Binding an acidic helical surface on 7,8-dihydroneopterin aldolase

A surface that mixes carboxylates with small hydrophobic patches poses a chemical problem: a binder must cover the nonpolar atoms without stranding charged groups away from water or a polar partner. This site on 7,8-dihydroneopterin aldolase, an enzyme of folate synthesis, was such a surface. Nothing was assayed; all structures and effects on binding were computed.

Target: MADRIELTGLECFGYHGVFAEEKRTGQPFIVDIICWSEFAEAAAHDDLTMTINYAELANIAADIVEGPSRDLIETVASEVADTIMASFADLHAVEVTVHKPKAPIPRTFGDVAVIARRSRKHAQISVPRPASRPASRSASQAGTGQTAAQGIDAPPAGTNPGPQ

Starting 66-residue minibinder: SNEILDMFSDEELERIMEALREINRMLQRMMMAVRGNEGGGPLQEFLRAMMRMIWRLLRAIDQRLQ

A model of the two together, with the target as the first chain:
Amino acid sequence: MADRIELTGLECFGYHGVFAEEKRTGQPFIVDIICWSEFAEAAAHDDLTMTINYAELANIAADIVEGPSRDLIETVASEVADTIMASFADLHAVEVTVHKPKAPIPRTFGDVAVIARRSRKHAQISVPRPASRPASRSASQAGTGQTAAQGIDAPPAGTNPGPQ
Amino acid sequence: SNEILDMFSDEELERIMEALREINRMLQRMMMAVRGNEGGGPLQEFLRAMMRMIWRLLRAIDQRLQ
Repeated sequence: MADRIELTGLECFGYHGVFAEEKRTGQPFIVDIICWSEFAEAAAHDDLTMTINYAELANIAADIVEGPSRDLIETVASEVADTIMASFADLHAVEVTVHKPKAPIPRTFGDVAVIARRSRKHAQISVPRPASRPASRSASQAGTGQTAAQGIDAPPAGTNPGPQ
Repeated sequence: SNEILDMFSDEELERIMEALREINRMLQRMMMAVRGNEGGGPLQEFLRAMMRMIWRLLRAIDQRLQ
């Protein structure tokens, strides 16, 4: 069981989307970030250098979300998650949610979001690579078998106590 | 680019990543120090650009090490 740091509701204006109007006019996106990392030592020393600086989390996310247009917000969320994992060696796992509440869907809805998760290898748990095997055998079963690779929408359960 | 990264061992790449993280921590402290300064706009833009380049490099190296 690891400590965690959450940054919630970061508002960014970006140009991501497949439609030309989205790339031209932009829209708001909202980012949530959860980082699993132990910070007991940082707290004991009251030392920012021993924990994850949430101002840096915000800056990483804003740089990417407000930066060059991507077609998919899945790409955006993945780049944010990958950058955060690379930036903090002691980070056990990250979850990045990118909300696109004004997505151009001709239906009434509350929100659309994608969630990217990354974890550092733990003794027994790592984020499974999607794809490598299941695509070849049970892809015919929509939503079950390999959403089973899936049963992992949450961060890997045991990743957070004593990561690393 | 990726070809240059092939010139380094995994151990060397890990050391490079740690140095880059340290530089980014310093840049972040500088960014916070200039935060309330109305005259700090160009300096803030420069610091963001430097941090952005380091984030991209960290991501590329991390991807290489996986």

The binder approached with its second and third helices. Its Trp55 lay against target Asn59, Ile60, Asp63 and Thr83, while its Met17, Arg21 and Asp62 gathered around target Ala86. Every edit was made to the best binder so far, called the template.

1. Arginine 29 to methionine plus aspartate 62 to lysine, versus the template: a large predicted advantage to the template. Binder Arg29 had only grazed target Thr49, while Asp62 had rested on target Ala86. The design could not be placed reliably, so its contacts could not show which edit was responsible.

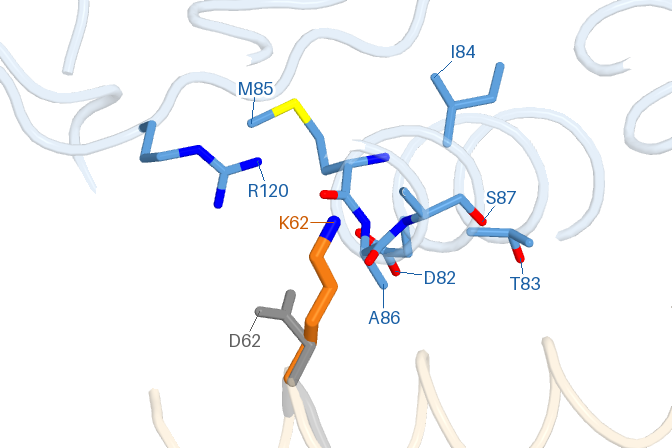
Aspartate 62 to lysine, overlaid on the template's pose near target Asp82, Ala86 and Arg120, with the old side chain gray, the new one orange and target residues blue. In every panel, a dashed line is a polar contact in that particular model; the description keeps to bonds found in a majority of the models.

2. The takeaway for aspartate 62 to tyrosine: predicted binding improved greatly. Aspartate had touched only target Ala86, whereas tyrosine also covered Asp82 and Met85. The ring probably supplied a broad packing face while removing a negative charge near Asp82. The pose shifted, binder Asn24 and Gln63 gained hydrogen bonds to target Glu56 and Asp82 respectively, and binder Gln28 lost its bond to target Asn59. This design became the template.

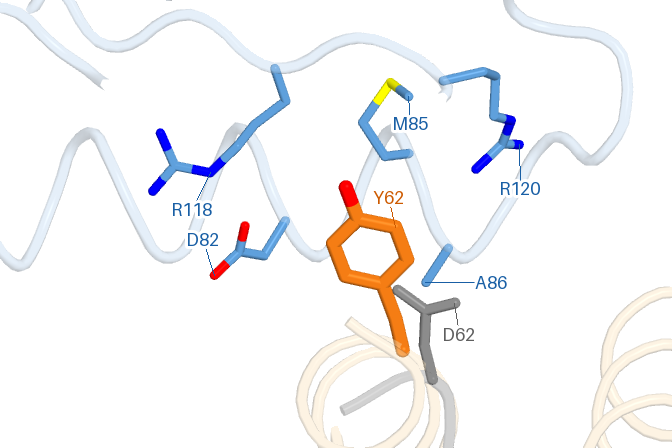
Aspartate 62 to tyrosine, with target Asp82, Met85 and Ala86.

3. With asparagine 24 to isoleucine, arginine 29 to leucine, tryptophan 55 to asparagine and tyrosine 62 to tryptophan, the design was predicted to be a far looser binder than the template. No dependable pose emerged. Losing the broad contact of binder Trp55 was a plausible cause, but the edits could not be separated.

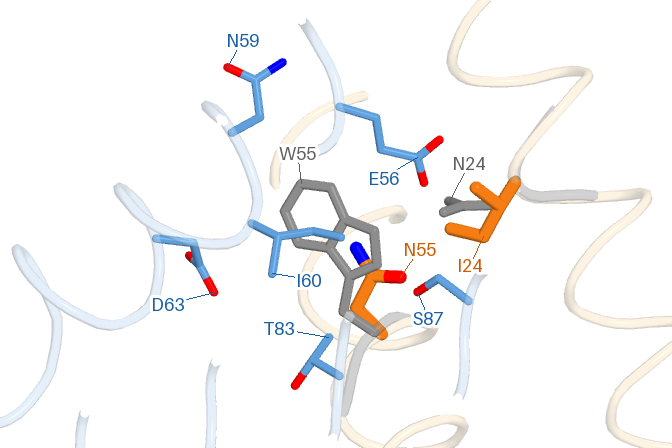
Tryptophan 55 to asparagine and asparagine 24 to isoleucine, overlaid on the template's pose near target Glu56, Ile60 and Thr83.

4. Glutamine 28 to methionine plus arginine 59 to leucine, versus the template: a predicted tie, so the template stayed. Binder Leu59 still touched target Glu79 and Asp82 but gave up the hydrogen bond to Thr83, and the bonds from binder Asn24 and Gln63 also disappeared. New packing, of binder Met28 against target Ala55 and binder Met51 against target Glu56, may have compensated.

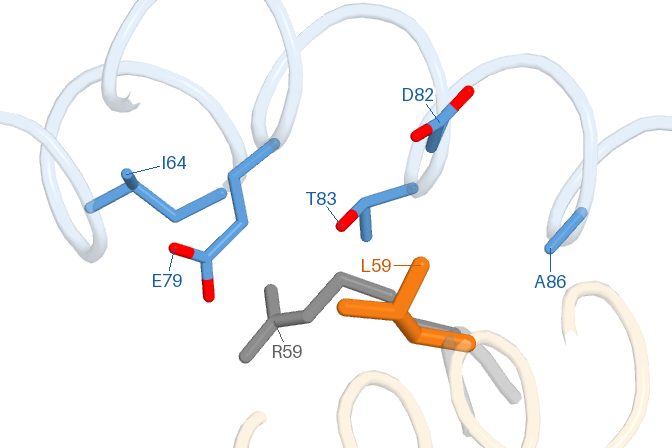
Arginine 59 to leucine, with target Glu79, Asp82 and Thr83.

5. The takeaway for arginine 21 to methionine, leucine 58 to isoleucine, arginine 59 to threonine and glutamine 63 to valine: modelled binding deteriorated sharply. The replaced arginines and glutamine had hydrogen-bonded to the target's Ala86 backbone, Thr83 and Asp82. Their joint loss may have been too much, though there was no credible pose to inspect.

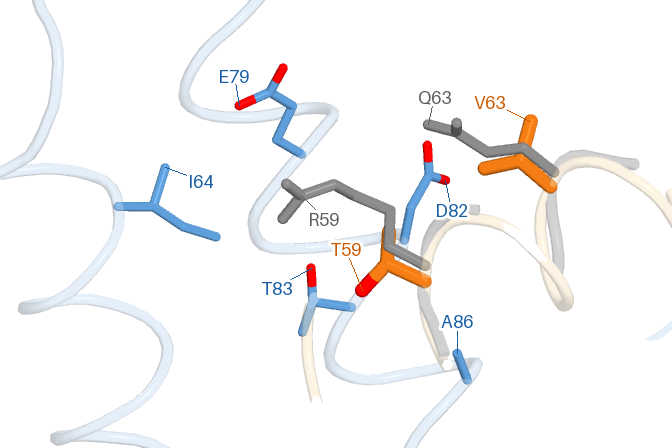
Arginine 59 to threonine and glutamine 63 to valine, overlaid on the template's pose near target Glu79, Asp82 and Thr83.

6. The edit under evaluation was glutamine 28 to phenylalanine, and the design was predicted to bind more loosely than the template. The ring kept contact with target Glu56 and reached Asn53, but binder Asn24 and Trp55 lost their hydrogen bonds to Glu56. Nonpolar bulk may have deprived that carboxylate of its partners.

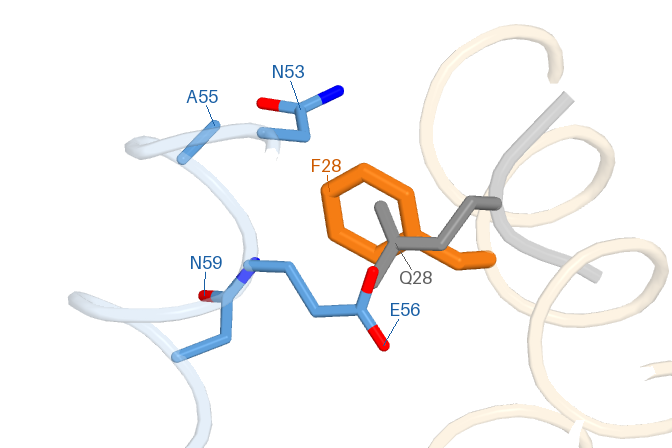
Glutamine 28 to phenylalanine, with target Asn53 and Glu56.

7. Arginine 21 to glutamate plus tyrosine 62 to methionine, versus the template: a large computed advantage to the template. The design's placement was uncertain. Glutamate's side chain could not donate arginine's hydrogen bond to the target Ala86 backbone, and methionine lacked tyrosine's flat face, so either edit could have contributed.

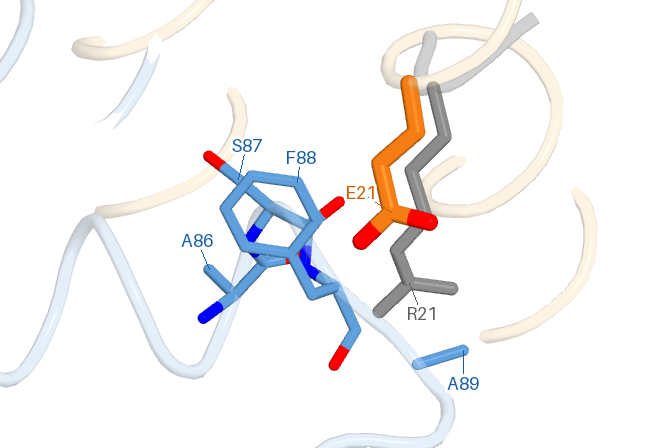
Arginine 21 to glutamate, overlaid on the template's pose near target Ala86, Ser87 and Ala89.

8. The takeaway for arginine 21 to tryptophan: expected binding deteriorated greatly. Tryptophan retained the hydrogen bond to the target Ala86 backbone and the contact with Ala89, but lost target Ser87, and the pose moved. A rigid ring perhaps fitted this helix end less well than flexible arginine.

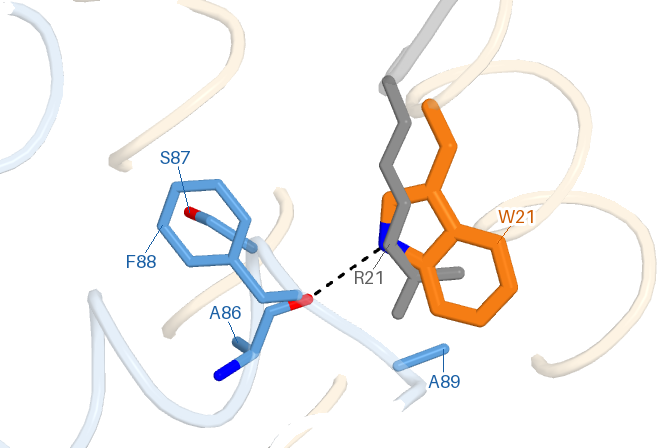
Arginine 21 to tryptophan, with target Ala86, Ser87 and Ala89.

9. Tyrosine 62 to methionine was evaluated alone, and the design was predicted to be a much looser binder. Methionine touched the same target residues, Asp82, Met85 and Ala86. However, the pose shifted, binder Arg59 left target Glu79, and binder Gln63 lost its bond to target Asp82. The ring's shape seemed to help position its neighbours.

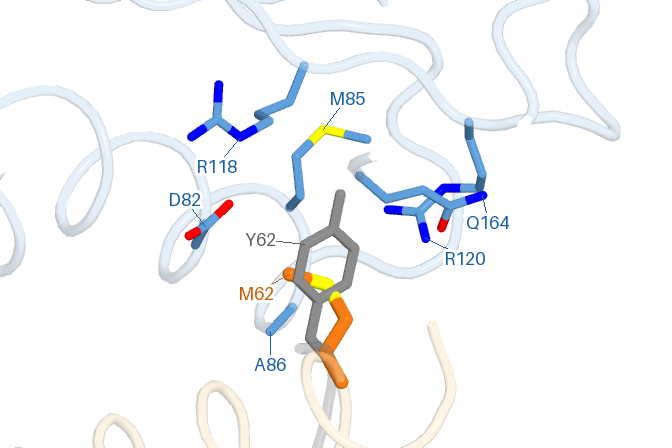
Tyrosine 62 to methionine, with target Asp82, Met85 and Ala86.

10. Asparagine 24 to methionine, arginine 52 to glutamine, leucine 58 to valine and glutamine 66 to phenylalanine, versus the template: a large predicted advantage to the template. The edits replaced the partners of target Glu56 and Asp63, shortened a side chain lying on target Ala86 and Ser87, and altered a marginal contact with target Lys121. Without a trustworthy pose, the cause remained unresolved.

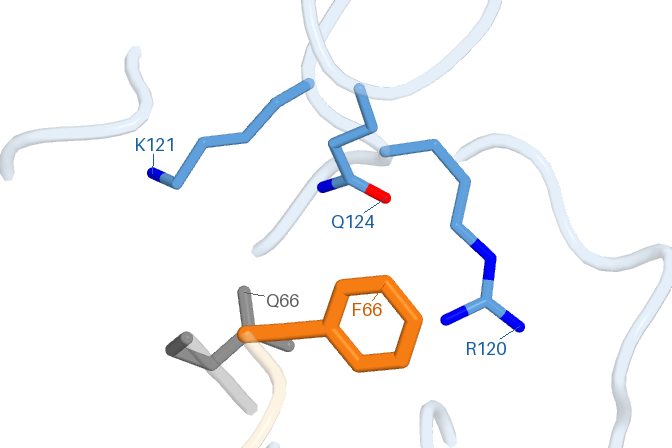
Glutamine 66 to phenylalanine, overlaid on the template's pose near target Arg120, Lys121 and Gln124.

11. The takeaway for methionine 31 to glutamine, glycine 41 to glutamate, isoleucine 54 to valine and glutamine 63 to arginine: predicted binding improved. Binder Arg63 formed a salt bridge with target Asp82 where glutamine had offered a neutral hydrogen bond. Charge pairing was a plausible explanation, since the other positions made no lasting target contact, but they could have acted through the binder's fold. All four edits entered the template.

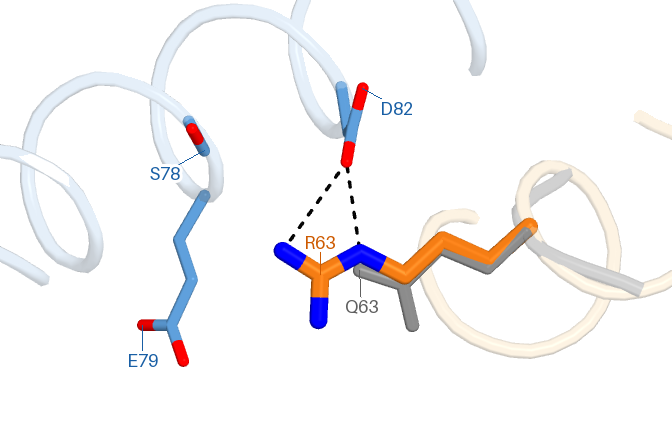
Glutamine 63 to arginine, with target Ser78, Glu79 and Asp82.

12. With glutamate 45 to arginine, the design was predicted to bind about as tightly as the template, which was retained. Neither side chain engaged the target steadily. Positive charge away from the interface apparently offered little, even against an acidic site.

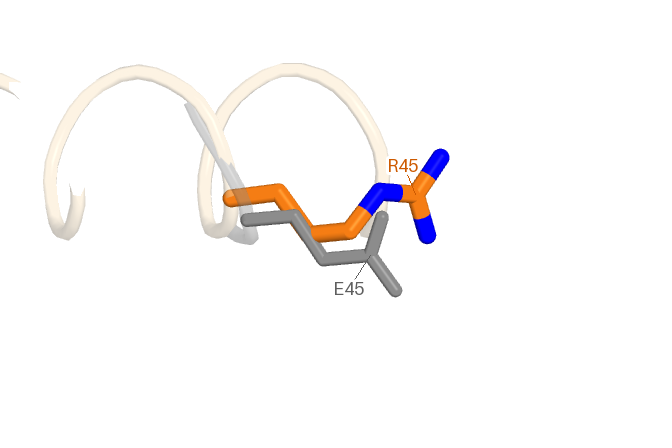
Glutamate 45 to arginine, with no target residue near enough to draw.

13. Tryptophan 55 to leucine versus the template: predicted advantage to the template. Leucine preserved contact with target Ile60 and Thr83 but lost Asn59, Asp63 and the hydrogen bond to Glu56, and the pose shifted. The indole's breadth and its NH donor probably both suited this partly polar patch.

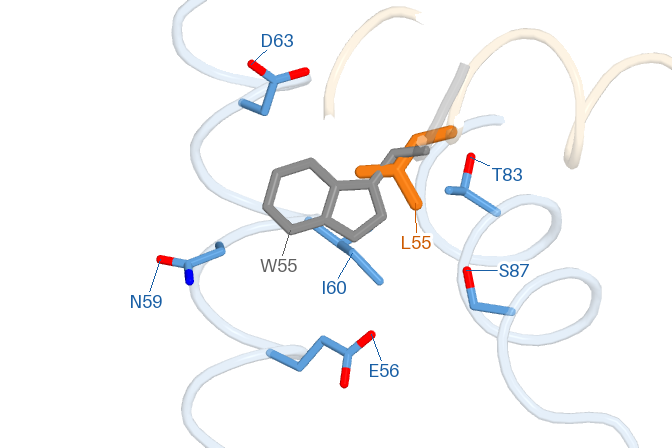
Tryptophan 55 to leucine, with target Glu56, Asn59, Ile60, Asp63 and Thr83.

14. The takeaway for tryptophan 55 to leucine plus arginine 59 to leucine: computed binding deteriorated severely. In a shifted pose, binder Leu55 again touched only target Ile60 and Thr83, while binder Leu59 kept target Asp82 but lost Glu79 and the bond to Thr83. The drop exceeded that of design 13, suggesting that binder Arg59, replaceable in design 4, mattered in this setting.

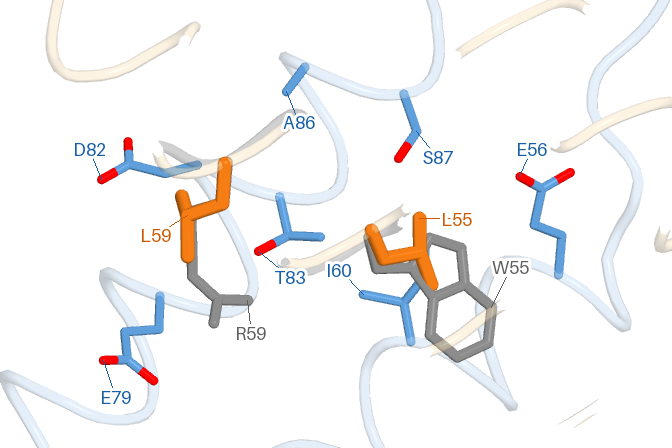
Tryptophan 55 to leucine and arginine 59 to leucine, with target Ile60, Glu79, Asp82 and Thr83.

15. Glutamate 22 to arginine and arginine 52 to serine were evaluated together, and the design was predicted to be a tighter binder than the template. Binder Ser52 hydrogen-bonded to target Asp63 in place of a salt bridge, while binder position 22 made no persistent contact before or after. The pose shifted, and binder Asn24 lost its bond to target Glu56. These contacts did not explain the gain. Both edits were carried forward.

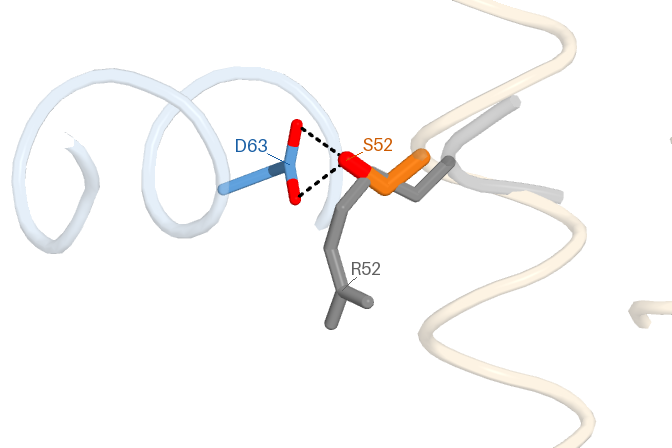
Arginine 52 to serine, with target Asp63.

16. Glutamine 28 to asparagine, serine 52 to asparagine, arginine 59 to tyrosine and arginine 63 to asparagine, versus the template: a large modelled advantage to the template. The pose moved and the asparagines scarcely reached the target, forfeiting the packing against Glu56, the bond to Asp63 and the salt bridge to Asp82. Binder Tyr59 stayed against target Glu79 and Asp82 but made no bond to Thr83. Together these losses probably outweighed a contact gained between binder Leu58 and target Ser87.

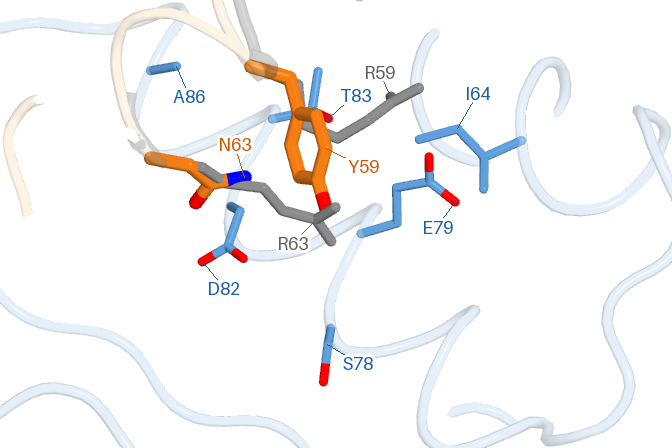
Arginine 59 to tyrosine and arginine 63 to asparagine, with target Glu79, Asp82 and Thr83.

Design 15 was the best overall, predicted to bind far better than the start through a confidently modelled interface. It carried the new residues Arg22, Gln31, Glu41, Ser52, Val54, Tyr62 and Arg63.

Final binder: SNEILDMFSDEELERIMEALRRINRMLQRMQMAVRGNEGGEPLQEFLRAMMSMVWRLLRAIYRRLQ

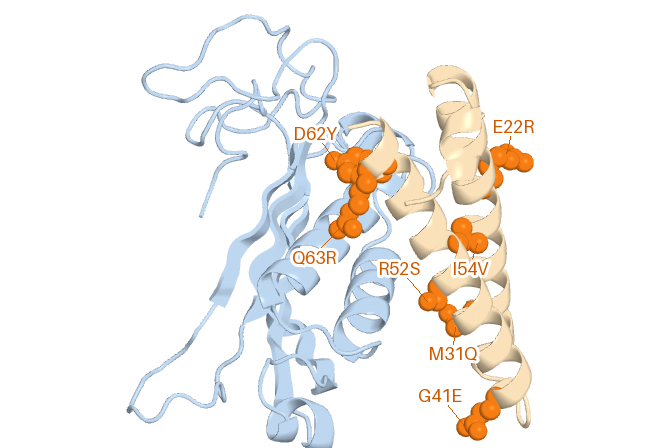
The final complex, with the target pale blue, the binder pale orange and side chains that differ from the start as orange spheres.

The predictions favored aromatic anchors on the binder: Tyr62 across target Asp82, Met85 and Ala86, and Trp55 over target Ile60 and Thr83, bonded to Glu56. They also favored a flexible donor, binder Arg21, at the target Ala86 backbone. Single edits supported each of these choices. Evidence from combined edits pointed less firmly to binder Arg59 and Arg63 facing target Glu79, Asp82 and Thr83, and to a small polar binder Ser52 beside target Asp63. The predictions argued against trading the anchor rings for aliphatic chains, putting bulky aromatics at binder positions 21 or 28, or removing several polar contacts at once.